The target was a glyoxalase/bleomycin resistance/extradiol dioxygenase family protein from Paucilactobacillus nenjiangensis.

Target sequence: MSAQVYPYLSFECAKSAIEYYTEVFFATKQYRKQITEAQAEGFGLPVDKLEDTTIHGGFTIAGVDIMCADAIMDAPQTSSRVSILLDFGTDEITEAKNLFDHVAQSQTGRVIFPISKQSFGGGLGQLVDKYGITWMFRIDPDK

Starting minibinder: MSLEERARELIRQGRQAVRSAKELGLPEVERKAKGMLRIIQDNAGSEKIISEMEVVVMWVREALARAAFRRAQ

The predicted pose of the binder on its target:
């Protein structure tokens, strides 16, 4: 028996972030729970825009479930200490390239290097999205 | 746990959050924690509001833990 791991991302506005990942990263299975009036009052937030504030949400990219929420208590910060690695098998190289190229063509972030074959027989690419999150795309010959 | 037990636990946690915010020198968080505590006390008989406030208390305590960690750096 083992726990499951999910990236849990904080955004200034998760509602907008989910729209971005849907359009740019082909995210699916999107869901959101908005903040309630009592919660907004407890956080000291105005109660006139409840629908725009997300207490919990999520989406799926390339079969990976990701969770998120609004960064209500402090501003979101990005760090090079954590990146998201999407690990594709060689039978998924077309899907990996299609996703990577779509994100790159959106011009919403920065390509560090495109997916390219490596001497060990796999592939690797890296980009940073508009929120500063680093995504590594690996083509794993052993998967 | 009964509603009464849950409300008592949230009041305890809220008071702890107020103390922690003061100790860390975070007056805005201290003010928010006091307001949060008051909402819990005023609505201790409401299952809906107590359930919603459990989330708020958790987030406030998480933020205080992050602040404490940064201070120790």
């Amino acid at each position: 028996m083992s726990a499951q791991v999910y990236p849990y991302l904080s955004f200034e506005c998760a509602k907008s972030a989910i729209e971005y990942y849907t359009e740019v990263f082909f995210a699916t299975k999107q869901y959101r729970k908005q903040i309630t009036e009592a919660q907004a009052e407890g956080f000291g937030l105005p109660v006139d825009k409840l629908e725009d504030t997300t207490i919990h949400g999520g989406f799926t990219i390339a079969g990976v479930d990701i969770m998120c929420a609004d960064a209500i208590m402090d501003a979101p910060q990005t760090s090079s200490r954590v990146s998201i690695l999407l690990d594709f098998g060689t039978d998924e190289i077309t899907e990996a390239k299609n996703l990577f190229d779509h994100v790159a063509q959106s011009q919403t972030g920065r390509v560090i290097f495109p997916i390219s074959k490596q001497s060990f027989g796999g592939g690797l690419g890296q980009l940073v999205d508009k929120y500063g999150i680093t995504w590594m795309f690996r083509i794993d010959p052993d998967k | 746990m009964s509603l009464e037990e849950r409300a008592r636990e949230l009041i305890r946690q809220g008071r702890q959050a107020v103390r922690s915010a003061k100790e860390l020198g975070l007056p805005e968080v201290e003010r928010k924690a006091k307001g949060m505590l008051r909402i819990i006390q005023d609505n201790a008989g409401s299952e809906k509001i107590i359930s919603e406030m459990e989330v708020v208390v958790m987030w406030v305590r998480e933020a205080l833990a992050r602040a404490a960690f940064r201070r120790a750096q």

Every structure and every statement about binding here came from computation, with nothing measured.

## Mutant 1: I49V/V56T

On the binder's third helix, I49 only grazed target A38, while V56 packed against target Q39, G42 and F43. Computed binding went down sharply from the starting baseline, and no reliable pose emerged. Threonine's hydroxyl may have suited the greasy spot beside F43 poorly, though neither mutation was tested alone.

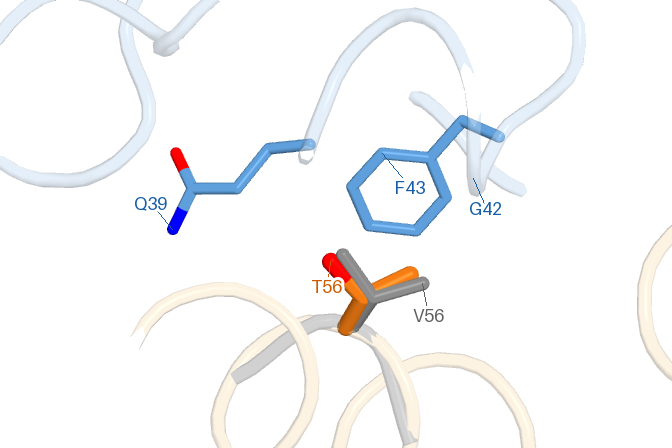
V56T overlaid on the earlier pose near target Q39, G42 and F43, with the old side chain gray, the new one orange and target residues blue. Only one of the repeated predictions is pictured each time, with dashes for its possible hydrogen bonds; the text counts only contacts that most of the models share.

## Mutant 2: I39Y/V55D

Binder I39, on the second helix, rested against target E41, and binder V55 against target I55. The pair was predicted to weaken binding greatly, leaving no trustworthy pose. A carboxylate pressed against isoleucine could have been costly, but so could the tyrosine's bulk.

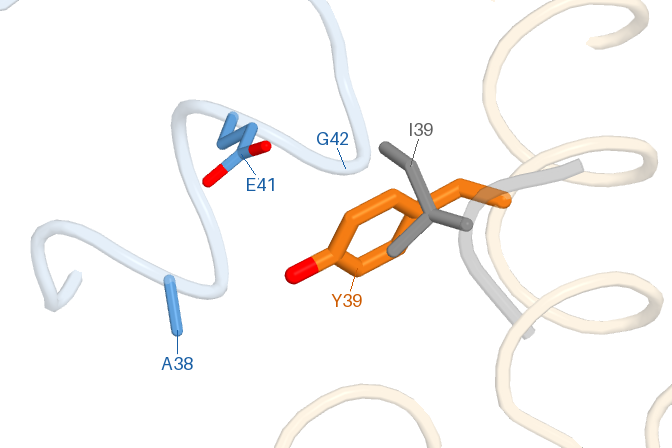
I39Y with target A38, E41 and G42.

## Mutant 3: E52V

Binder E52 hydrogen-bonded to target T36, packed on T36 and Q39, and made a backbone hydrogen bond with Q39. Valine was expected to reduce affinity drastically. The complex could not be modelled with confidence, perhaps because a short hydrocarbon side chain cannot bond to T36.

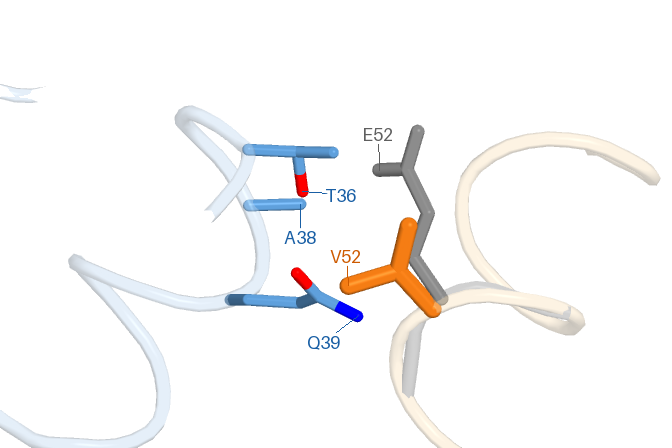
E52V overlaid on the earlier pose, with target T36, A38 and Q39.

## Mutant 4: E52S

Serine replaced the same glutamate, the binder's link to target T36 and Q39. Computed binding fell steeply, with no dependable pose. Serine can hydrogen-bond, but it probably lacked the reach.

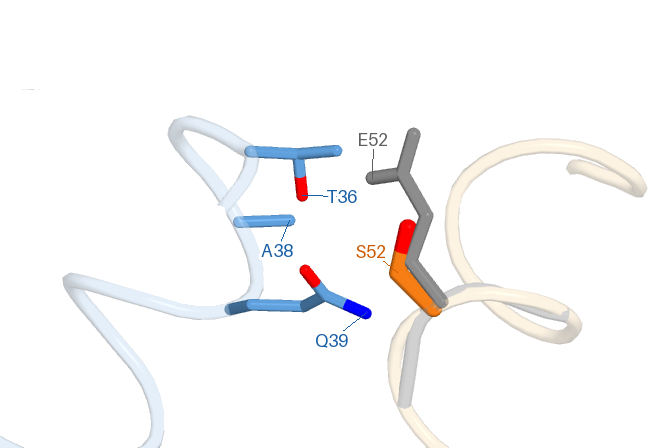
E52S overlaid on the earlier pose, with target T36, A38 and Q39.

## Mutant 5: V55F

Binder V55 lay against I55 on a target strand. Phenylalanine was predicted to diminish binding severely, and the binder found no convincing placement. The position stayed hydrophobic, so the ring may simply have been too large.

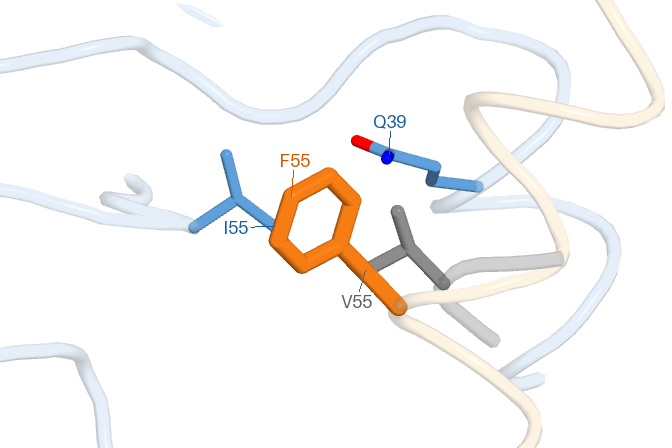
V55F with target Q39 and I55.

## Mutant 6: W59V

Binder W59, midway along the third helix, spanned target F43, I55, A69 and I72. With valine, computed binding went up, and this became the baseline.

V59 touched only F43. Elsewhere, binder V29 gained target M73 and binder V60 gained F43, while binder M53 lost target A38. Despite its many contacts, the rigid indole may have kept neighboring residues from settling onto the target.

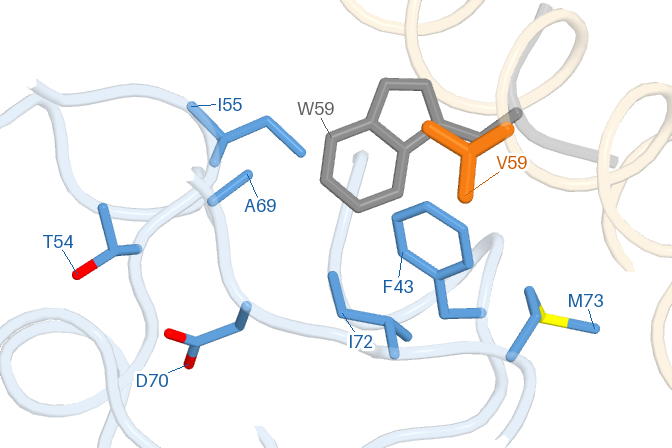
W59V with target F43, T54, I55, A69, D70, I72 and M73.

## Mutant 7: R66T

Late in the third helix, binder R66 formed a salt bridge with target D74. Threonine was expected to reduce affinity relative to the W59V baseline. It made no lasting target contact, presumably lacking both the length and the charge to engage the aspartate.

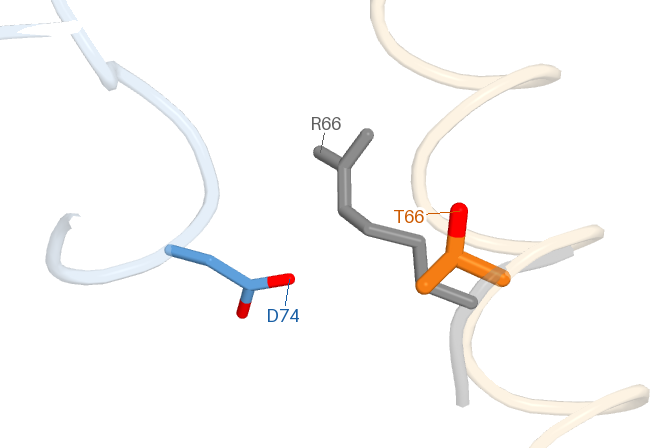
R66T with target D74.

## Mutant 8: K32D

Binder K32 reached from the second helix to pack on target F43. The prediction was for much weaker binding, with no credible pose. Aspartate lacks lysine's long hydrocarbon stem, and its negative charge may have been unwelcome near the target's backbone carbonyls.

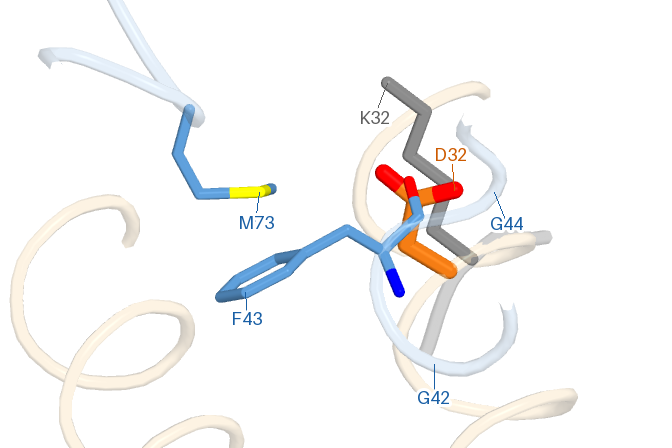
K32D overlaid on the earlier pose, with target G42, F43, G44 and M73.

## Mutant 9: V29S

In the baseline, binder V29 leaned on M73 in a target loop. Serine was predicted to diminish binding. It held no steady contact, and binder K32 also came away from target F43. A small polar residue probably supported this hydrophobic edge less well.

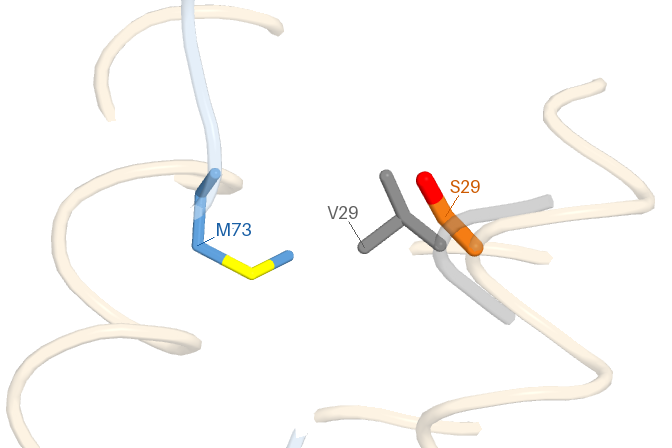
V29S with target M73.

## Mutant 10: K32R/A63Y

Binder K32 packed on target F43, and binder A63 on target M73. Together these mutations were predicted to boost binding, and both joined W59V in the baseline.

R32 hydrogen-bonded to the F43 backbone and packed on M73, while Y63 covered target M73 and D74. Binder V29 lost its packing on M73. Either the new bond or the broader aromatic surface could have accounted for the gain.

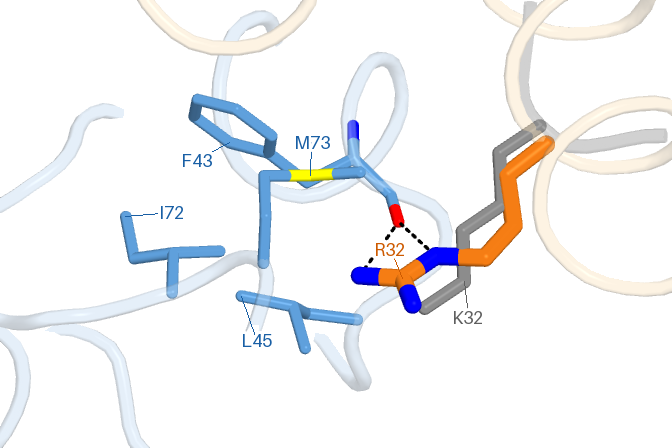
K32R with target F43, L45, I72 and M73.

## Mutant 11: Y63I

The newly installed binder Y63 lay across target M73 and D74. Isoleucine sent computed binding far down, and no pose was reliable. Since alanine had been tolerated, loss of the ring seemed an incomplete explanation. Isoleucine's branching near the backbone may have fitted badly against the loop.

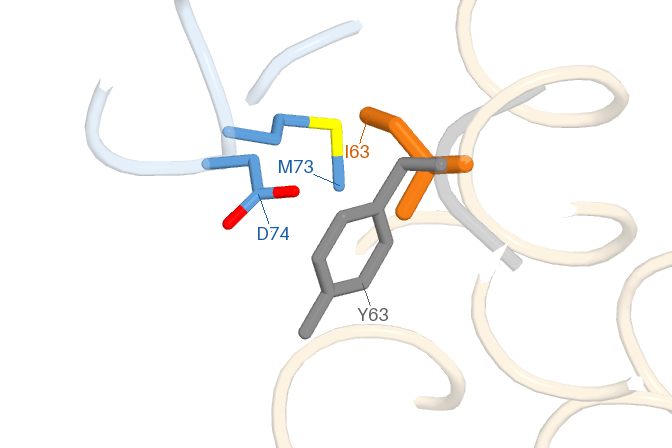
Y63I with target M73 and D74.

## Mutant 12: E52Y

Binder E52 still held target T36 and Q39. Tyrosine was expected to reduce affinity heavily and gave no well-defined complex. Its rigid ring probably could not place a hydrogen-bonding group where glutamate had.

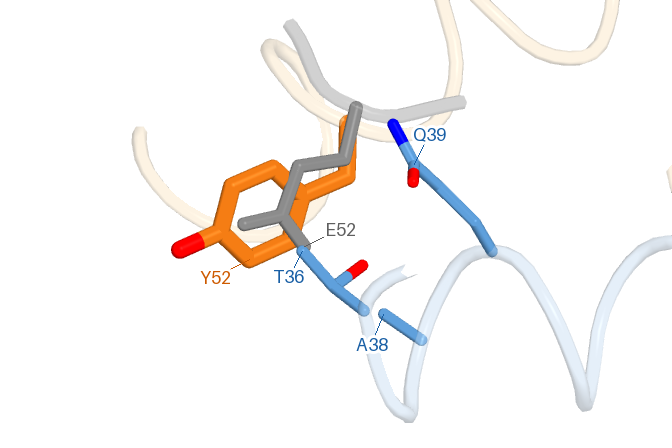
E52Y with target T36, A38 and Q39.

## Mutant 13: R32H/R66Y

Binder R32 bonded to the target F43 backbone and touched M73, while binder R66 paired with target D74. Replacing both was predicted to weaken binding substantially.

H32 packed on target F43 and G44 without the hydrogen bond, and Y66 had no stable partner. Losing the salt bridge likely contributed, as R66T had suggested, but histidine's share was unclear.

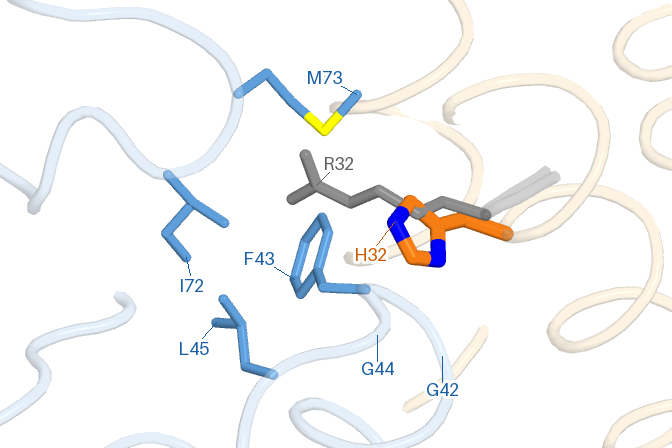
R32H with target G42, F43, G44, L45, I72 and M73.

## Mutant 14: R32I/E52Q

This mutant altered binder R32, which contacted the target F43 backbone and M73, and binder E52, which contacted target T36 and Q39. Computed binding dropped a long way.

Yet Q52 kept all of glutamate's contacts, I32 packed on F43 and M73, and binder V29 regained M73. Only the hydrogen bond from position 32 visibly disappeared, so the contacts hardly explained so large a fall. Removing either charge might have mattered.

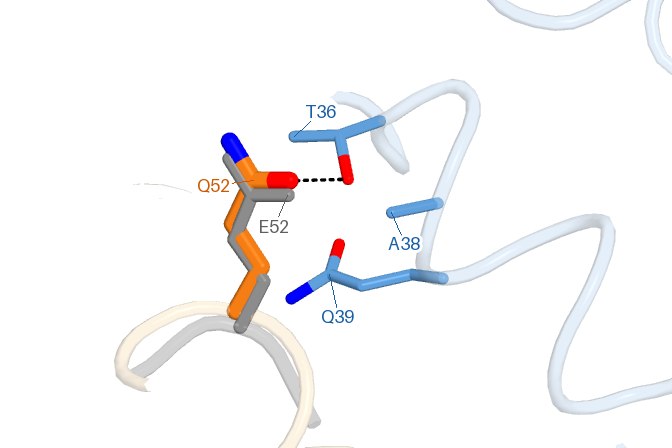
E52Q with target T36, A38 and Q39.

## Mutant 15: V60Y

Binder V60 sat against target F43 and M73. Tyrosine was expected to enhance affinity and was carried into the baseline.

Y60 kept both contacts and added a hydrogen bond to the backbone of target G42. Binder M53 recovered target A38, and binder V59 picked up M73. Tyrosine probably suited this spot by offering a ring to the hydrophobic pair and a hydroxyl to the exposed backbone.

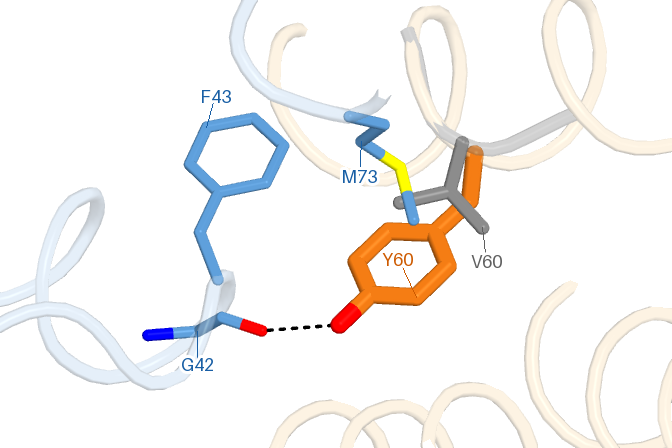
V60Y with target G42, F43 and M73.

## Mutant 16: V29Y/Y60W

Binder V29 now only brushed target M73, while binder Y60 bonded to the target G42 backbone and packed on F43 and M73. The double mutation was predicted to diminish binding.

W60 preserved tyrosine's interactions, and Y29 packed on M73 and bonded to its backbone, but binder V59 lost M73. Two larger rings may have crowded the methionine, although the contacts gave no clear cause.

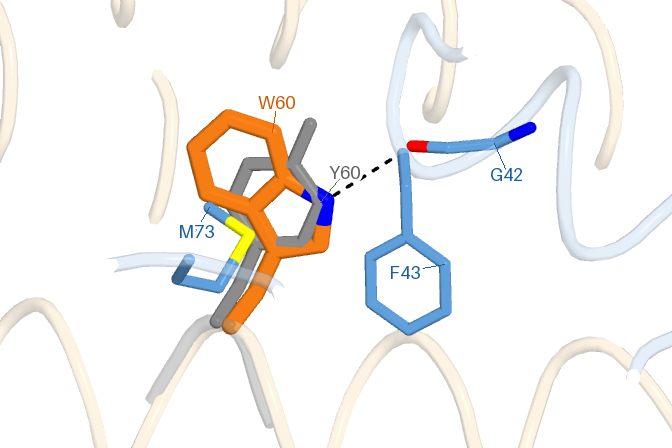
Y60W with target G42, F43 and M73.

## Mutant 17: R32K/V59R

Binder R32 hydrogen-bonded to the target F43 backbone, and binder V59 packed on target F43 and M73. The combination was predicted to strengthen binding and became the baseline.

K32 packed on target G44 without that bond. R59 gave up M73 but kept F43 and hydrogen-bonded to the backbones of target D70 and A71. Arginine's flexible stem and polar tip plausibly matched this site, though its effect was not separated from that of R32K.

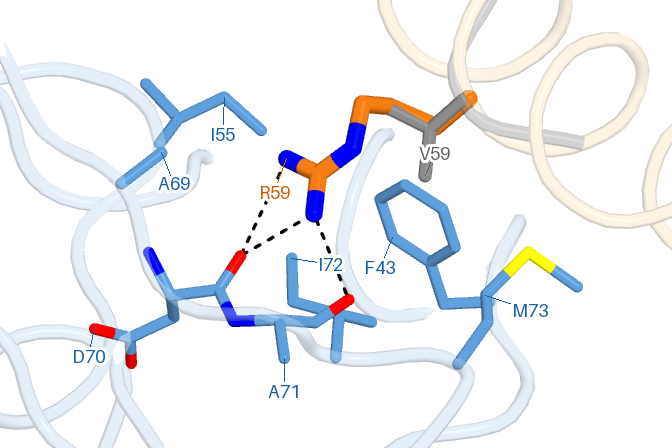
V59R with target F43, I55, A69, D70, A71, I72 and M73.

## What the predictions favored

Mutant 17 was the best design overall, with a confidently modelled interface and computed binding far above the start. With position 32 back to lysine, its net mutations were W59R/V60Y/A63Y.

Final sequence: MSLEERARELIRQGRQAVRSAKELGLPEVERKAKGMLRIIQDNAGSEKIISEMEVVVMRYREYLARAAFRRAQ

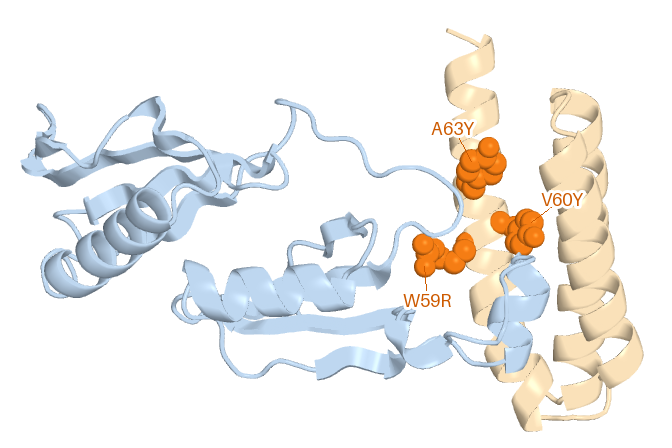
The final complex, with the target pale blue, the binder pale orange and side chains that differ from the start as orange spheres.

The binder's third helix carried most of the interface. Around target F43 and M73, the predictions favored side chains that combined packing with a polar tip: Y60 reaching the G42 backbone, R59 reaching the D70 and A71 backbones, and Y63 lying over M73 and D74. On either side, they favored keeping binder E52 at target T36 and Q39, and binder R66 opposite target D74.

Compact hydrophobic residues remained at binder positions 55 and 56, facing target I55 and F43 respectively. On the second helix, the better designs kept V29 and a long, positively charged lysine or arginine at 32.

The predictions disfavored valine, serine or tyrosine at binder position 52, phenylalanine at 55, tryptophan at 59, isoleucine at 63, aspartate at 32, serine at 29 and loss of the arginine at 66. Extra contacts alone were a poor guide, since computed binding rose when the widely touching W59 was removed and fell when two larger rings were added around target M73.